Stepwise replacements in a nanobody against ribosomal protein uL23

The target is large ribosomal subunit protein uL23 from unclassified Candidatus Melainabacteria.

Target sequence: MAKNISDIIIKPLITEKSTALSQFNKYTFEVAKDASKSAIKNAFEVIFPDRKIKGIQTIKIKGHRRRTKAGYKLPIDSKKAVLTIEGPRIEYFPEVS

Starting nanobody, numbered sequentially along the chain: QVQLQESGGGLVQPGGSLRLSCAASGDFASVDLVGWYRQAPGHQRELVAVKVSGGFLLYTESVKGRFTISRDNARKMVYLQMNSLKPEDTAVYYCNAETLSIYGDSPTKEFYWGQGTQVTVSS

Predicted starting complex, target first:
């Protein structure tokens, strides 16, 4: 099946570290754990068509097992991407569902 | 295929408000991302606001807290509510719609733009 932007770029990650990085035009997003760097780049090129993408750093985050009375829950791995772009600073917000 | 037509621009005093509208025709349901860009004379086109379907909102820093992008799928409309307008907001504003479809490792990207609507902020 074809993948769209929302299948690749999940949400911005807003932390003290990511907020500090945004002052240097570095923006942090959760991305699909199985997304290739190429897919992530293509998604960001659509989001920022007029900007030069200077770099994309991906970081895999391992999930942890959690015990319940019914047994273990499967670990949930995730991936984040730190996007470096040129141009005016961007403010981002998670969309409230 | 998507076609976009902006409206709602005009002349407004500093501190005033305008609501830009963008009417879409064609396959708007397939659009992953809508946005507003602006271009002042002698300047490059710049991102103003982006709304990613099912995801998040982006704004250029200079319009934070003053502008709000929204999307109405039933009416096939994109809006930009502009409050507390300043002379530096003067520009032609362009509605944008974009799609991305990746099948295997083969991306297809499509970009659709309106013709623009002039916003002028002066006393």

All structures and binding effects described here are predicted by computation, not measured in a laboratory.

The first candidate carries L100Y in the binder's CDR3, where Leu100 rests against target Ile5, Asn42, Ala43 and Val46. Following this replacement, the binder is predicted to bind much less tightly. No reliable binding arrangement emerges, possibly because this largely nonpolar site suits leucine better than a bulky ring.

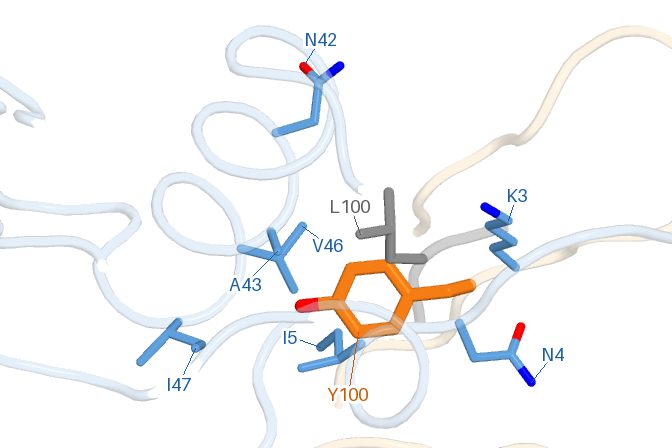
L100Y laid onto the earlier design's pose near target Ile5, Asn42 and Val46, with the old side chain gray, the new one orange and target residues blue. Each close-up shows one of several predicted models, with close polar atoms joined by dashes; the text follows the consensus of the predictions, so the two can differ.

The next candidate combines L33A in CDR1 with G55R and L57A in CDR2. Leu33 touches target Ile5 and Ile47, while Gly55 and Leu57 form backbone hydrogen bonds with target Glu95 and Phe93, respectively. The set is predicted to outperform the starting design, and all three replacements are kept. Arg55 lies against target Ser6 and Ile10 and hydrogen-bonds to the Ser6 backbone. The alanines only graze the target, but binder Val50 now reaches target Ile47, and binder Val52 reaches Ile5 and Ile47. Arginine's reach and the room freed by trimming leucines may both help, though their effects cannot be separated.

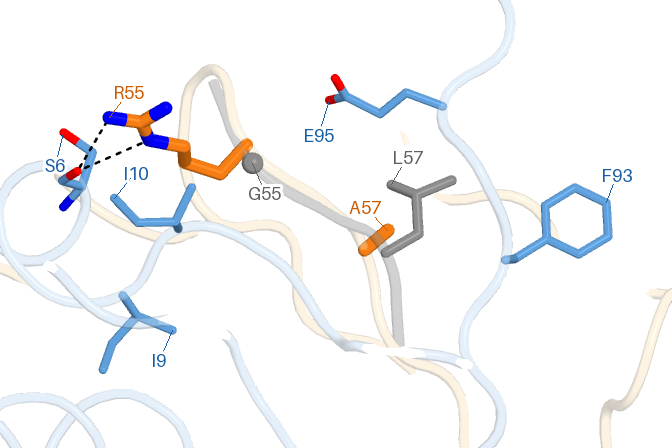
G55R and L57A with target Ser6, Ile10, Phe93 and Glu95.

E98W replaces a CDR3 glutamate that touches target Val46. Taken on its own, it appears to disfavor binding in the model. Trp98 keeps that contact and hydrogen-bonds to the Val46 backbone, but binder Arg45 loses its salt bridge to target Asp50, and binder Phe56 leaves target Ile10 and Lys11. The large ring may disturb the wider fit.

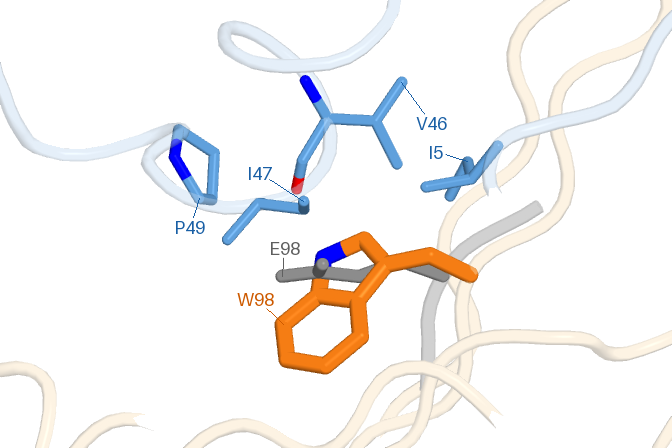
E98W with target Val46, Ile47 and Pro49.

E98L, P107Q and K109H come together in CDR3. Glu98 touches target Val46 and Pro107 touches target Asn42, while Lys109 contacts both, hydrogen-bonds to Asn42 and forms a salt bridge with target Glu45. Predicted binding under this set is severely impaired. Leu98 adds target Ile5 and Gln107 stays on Asn42, but His109 retains only Val46. Losing lysine's polar links is a plausible cause, though it is not isolated.

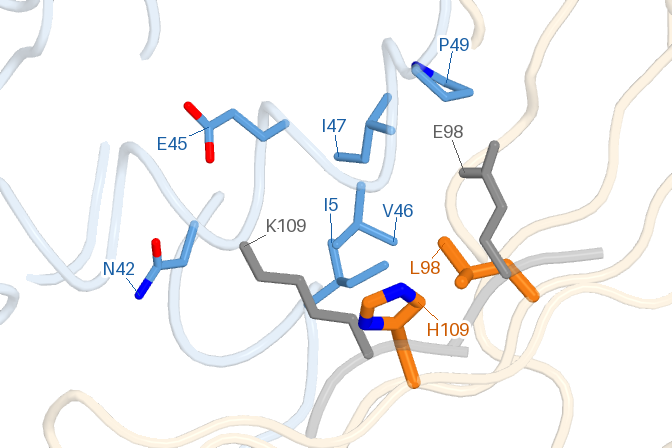
K109H and E98L with target Ile5, Asn42, Glu45 and Val46.

L58I alters a CDR2 leucine lying against target Phe29, Phe48, Ile90 and Tyr92. Here predicted binding holds, and the replacement is not adopted. Ile58 meets the same residues, suggesting that this hydrophobic patch accepts either branching pattern.

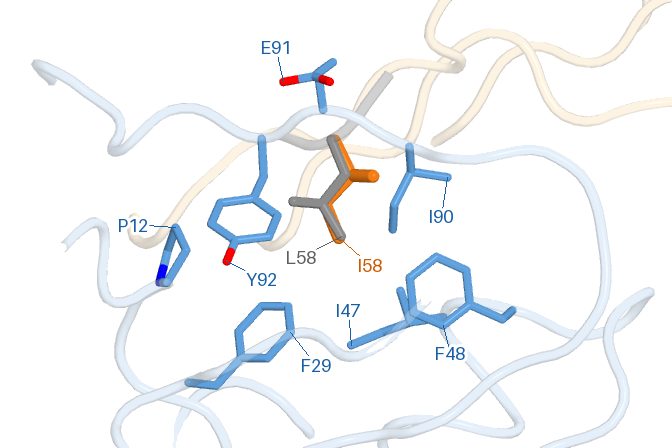
L58I with target Phe29, Phe48, Ile90 and Tyr92.

Another candidate joins L58N, E98Y and K109H. Leu58 sits on that hydrophobic patch, Glu98 on target Val46, and Lys109 on target Asn42, Glu45 and Val46. On this prediction, the set would make binding far weaker. The model finds no dependable placement for the binder. A polar amide among nonpolar groups, a bulky ring and a lost charge could each contribute.

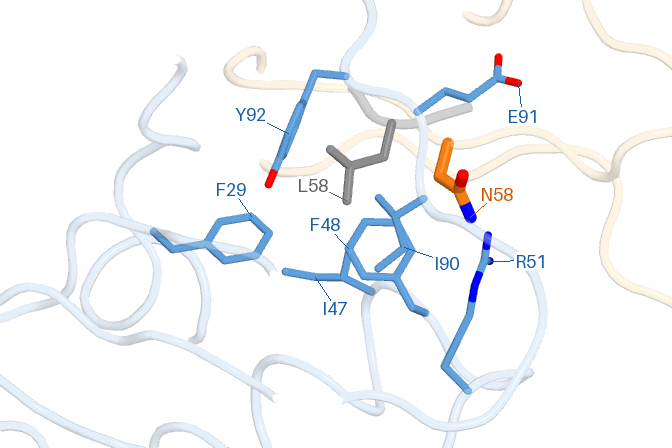
L58N with target Phe29, Phe48, Ile90 and Tyr92.

E98K reverses the charge of the binder residue beside target Val46. Following this replacement, the binder is expected to bind more tightly, and it becomes the best design so far. Lys98 still touches Val46, while binder Tyr37 and Arg45 lose target Pro49 and Asp50, respectively, so the contacts do not explain the gain. A positive charge may suit the neighborhood of target Glu45 and Asp50, although no new salt bridge appears.

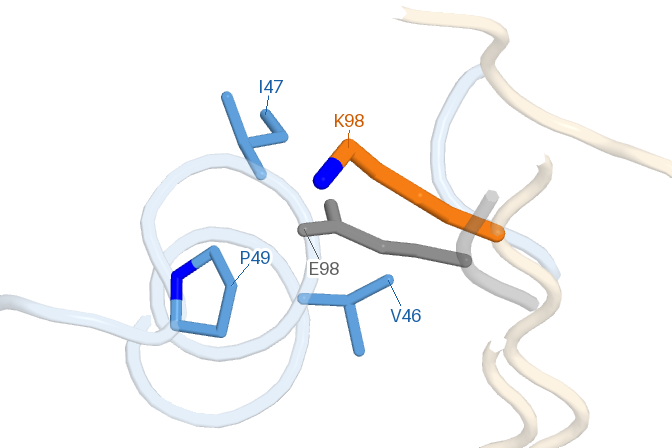
E98K with target Val46, Ile47 and Pro49.

L100S, S101T and F111L all fall in CDR3. Leu100 contacts target Ile5, Asn42, Ala43 and Val46, Ser101 skims target Ala2 and Lys3, and Phe111 covers target Val46 and Pro49. This set is predicted to underperform the best design so far. Ser100 keeps only Val46 and Leu111 only Pro49, while Thr101 settles against Ala2. The smaller side chains probably leave nonpolar surface uncovered.

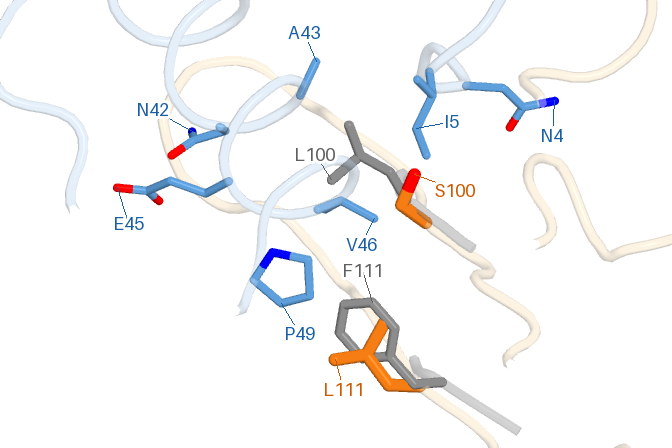
L100S and F111L with target Ile5, Asn42, Val46 and Pro49.

Next come G54D and L58A in CDR2, with K98R in CDR3. Gly54 has no lasting target contact, Leu58 now touches target Phe48 and Pro94, and Lys98 touches target Val46. Taken together, they appear to strongly disfavor binding in the model. Asp54 finds no partner, Ala58 meets target Phe48 and Tyr92, and Arg98 hydrogen-bonds to the backbone of target Val46 and Ile47. Binder Val52 and Arg55 lose target Ser6 and Ile10, respectively, but these shifts do not identify the cause.

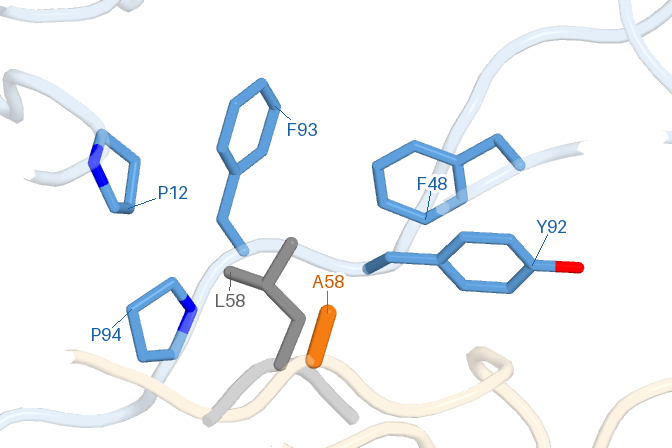
L58A with target Phe48, Tyr92 and Pro94.

L58I returns, now alongside Lys98, replacing the leucine that touches target Phe48 and Pro94. Predicted binding under this replacement is preserved, and the best design so far stands. Ile58 keeps both contacts and adds target Tyr92, and binder Tyr59 hydrogen-bonds to target Glu95. The additional contacts bring no evident benefit.

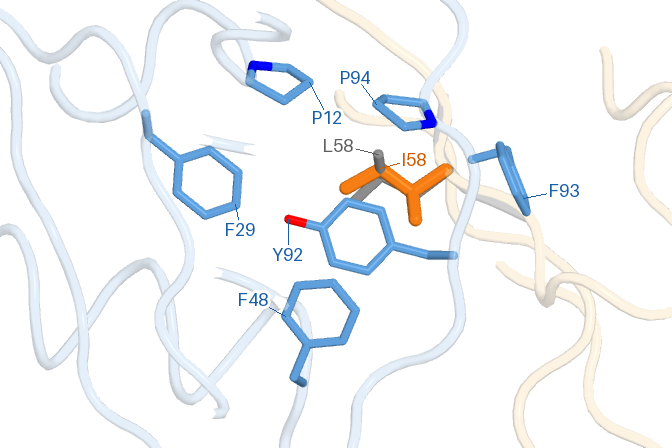
L58I with target Phe48, Tyr92 and Pro94.

F111N removes the CDR3 ring that covers target Val46 and Pro49. Predicted binding holds in this case, and the replacement is not carried forward. Asn111 stays against Pro49 and hydrogen-bonds to the Val46 backbone, perhaps compensating for the lost aromatic surface.

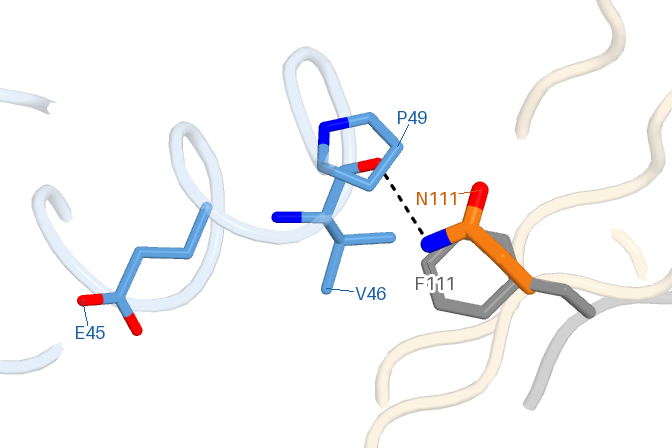
F111N with target Glu45, Val46 and Pro49.

A33I, L100W and S101T form the next candidate. Ala33 grazes target Ile5, Leu100 occupies its site by target Ile5, Asn42, Ala43 and Val46, and Ser101 skims target Ala2 and Lys3. On this prediction, the set would make binding much weaker. Ile33 contacts target Ile5 and Ile47, Trp100 extends to target Asn4 and Ile8, and Thr101 meets Ala2. However, binder Val52, Ile102 and Pro107 lose target Ile5, Ala39 and Asn42, respectively, suggesting that the added bulk displaces neighbors.

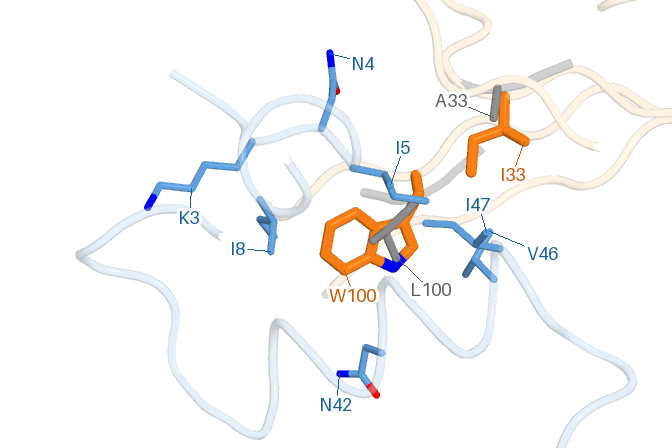
L100W and A33I with target Asn4, Ile5, Ile8, Val46 and Ile47.

L58A now comes alone, shortening the leucine against target Phe48 and Pro94. Following this replacement, the binder is predicted to bind more tightly, so Ala58 is kept. It touches target Phe48 and Tyr92. Binder Val50 also reaches Phe48, binder Tyr37 meets target Asp50, and the binder's Gly54 backbone hydrogen-bonds to target Glu95. A small nonpolar group may let CDR2 settle more favorably. The earlier loss with L58A therefore points to G54D, K98R or the combination.

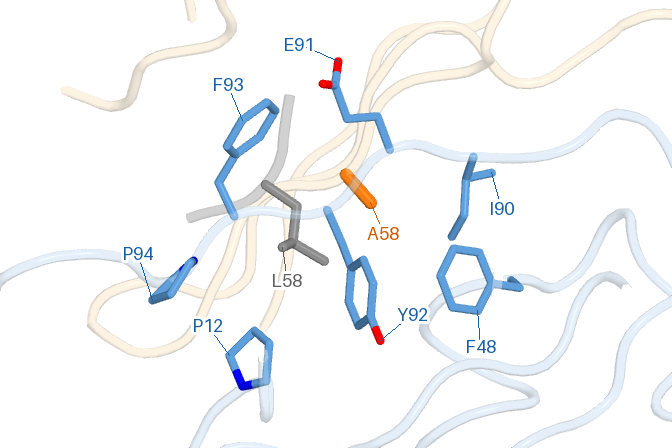
L58A with target Phe48, Ile90, Tyr92 and Pro94.

V52G removes a CDR2 side chain that touches target Ile5 and Ile47. This candidate is predicted to fall short of the best design so far. Gly52 makes no lasting contact, and the hydrogen bonds from binder Asp32 to target Asn4 and binder Gly54 to target Glu95 disappear. Valine probably both covers the isoleucines and steadies the loop.

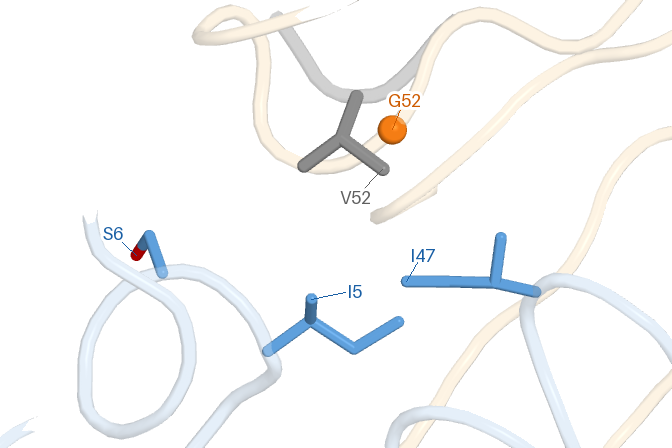
V52G with target Ile5, Ser6 and Ile47.

K98I replaces the binder lysine that now contacts target Val46 and Ile47. Taken on its own, it appears to weaken predicted binding. Ile98 keeps only Val46, and binder Val50 and Leu100 lose target Phe48 and Asn42, respectively. Lysine's flexible reach and charge may matter more here than hydrophobicity.

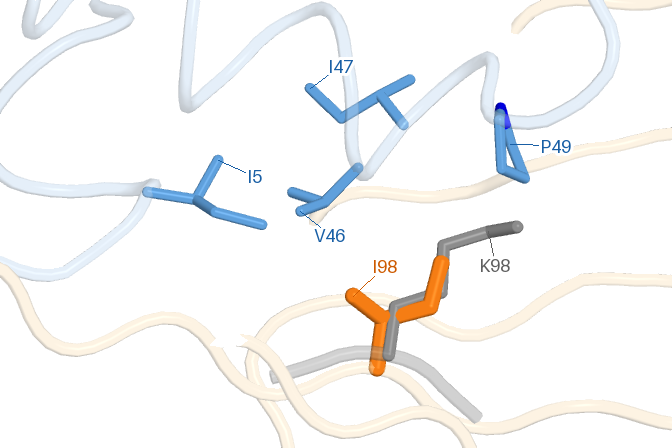
K98I with target Val46, Ile47 and Pro49.

F56S changes the CDR2 phenylalanine seated among target Ile9, Pro12, Phe29 and Ile47. Predicted binding under this replacement is greatly impaired. The binder shifts position, and Ser56 hydrogen-bonds to the backbone of target Glu95. New polar links apparently cannot replace a ring anchored in a hydrophobic pocket.

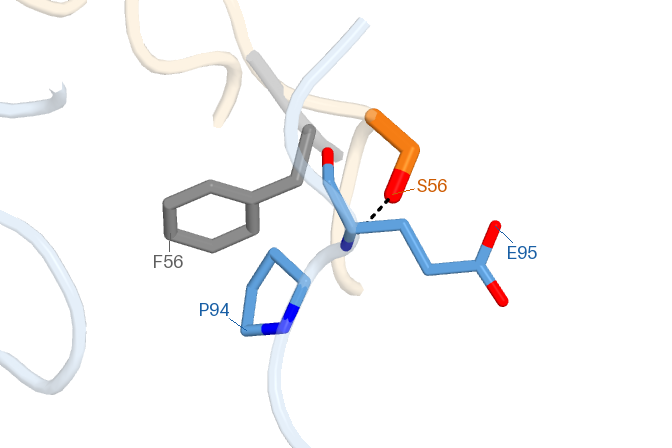
F56S with target Pro94 and Glu95, the old binder laid onto the new pose.

R55G, L100Y and F111A are combined. Arg55 touches target Ser6 and Ile10 and hydrogen-bonds to the backbone of target Ser6, Ile9 and Glu95. Leu100 contacts target Ile5, Asn42, Ala43 and Val46, and Phe111 covers target Val46 and Pro49. Here predicted binding worsens sharply. Gly55 keeps only the Glu95 bond, Ala111 loses steady contact, and Tyr100 spreads to target Asn4 and Ile8. L100Y is already unfavorable alone in the starting design, and the two truncations may add to the loss.

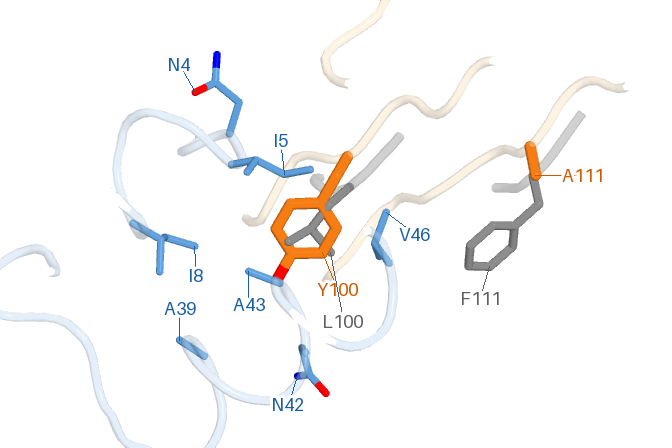
L100Y and F111A with target Asn4, Ile5, Ile8, Asn42 and Val46.

G54D is paired with S101M and Y103R in CDR3. The Gly54 backbone hydrogen-bonds to target Glu95, Ser101 skims target Ala2 and Lys3, and Tyr103 brushes target Met1 and Ala2. On this prediction, the set would make binding weaker. Met101 and Arg103 both meet Ala2, but Asp54 loses the Glu95 bond. An acidic side chain may be unwelcome near that glutamate, although G54D is never tested alone.

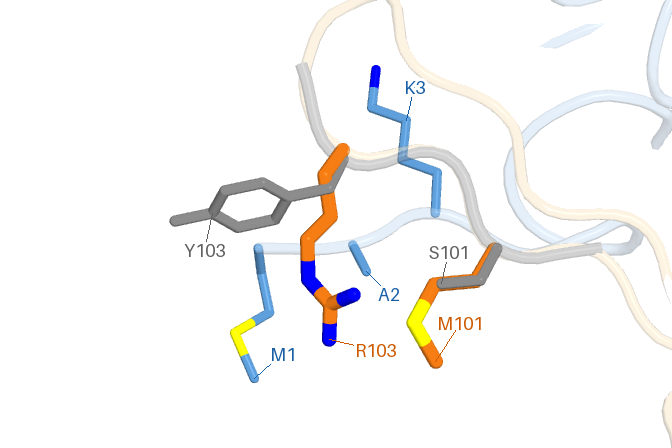
S101M and Y103R with target Met1, Ala2 and Lys3.

The best design overall carries L33A, G55R, L57A, L58A and E98K. It has a confidently modelled interface and is predicted to bind far better than the starting nanobody.

Final sequence: QVQLQESGGGLVQPGGSLRLSCAASGDFASVDAVGWYRQAPGHQRELVAVKVSGRFAAYTESVKGRFTISRDNARKMVYLQMNSLKPEDTAVYYCNAKTLSIYGDSPTKEFYWGQGTQVTVSS

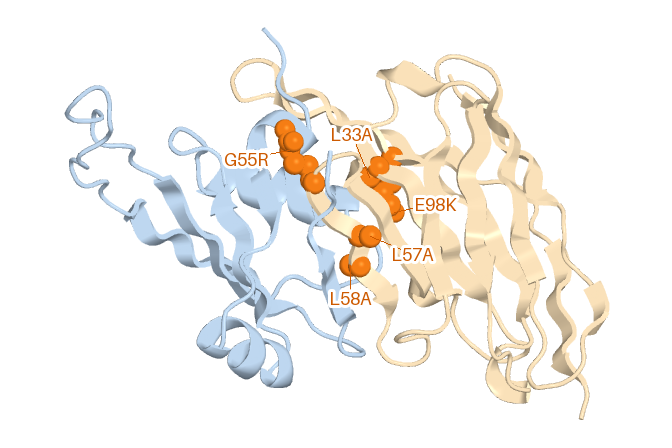
The final complex, with the target pale blue, the binder pale orange and side chains that differ from the start as orange spheres.

The predictions favor a binder that covers this target's hydrophobic surface with well-fitted side chains. Binder position 56 wants an aromatic anchor among target Ile9, Pro12, Phe29 and Ile47. Position 52 wants a compact nonpolar group such as valine against target Ile5 and Ile47, and position 100 favors leucine between target Ile5 and Val46. At position 58, beside target Phe48 and Tyr92, alanine does better than leucine, which isoleucine only matches.

Around this core, the predictions favor lysine at binder position 98 over glutamate, tryptophan or isoleucine. Arg55, reaching the backbone of target Ser6 and Ile9, is supported only together with Ala33 and Ala57. Binder Lys109 pairing with target Glu45 and the backbone bonds from binder Ala57, Tyr59 and Glu61 to target Phe93, Glu91 and Arg89 look worth preserving, while position 111 tolerates asparagine.

The changes to avoid, on these predictions, are stripping the side chain at 52 or 56 and placing a large ring at 100. Serine at 100, aspartate at 54 and histidine at 109 are also suspect, though they appear only in combinations. Extra contacts alone are a poor guide, since larger side chains often gain them while their neighbors lose others.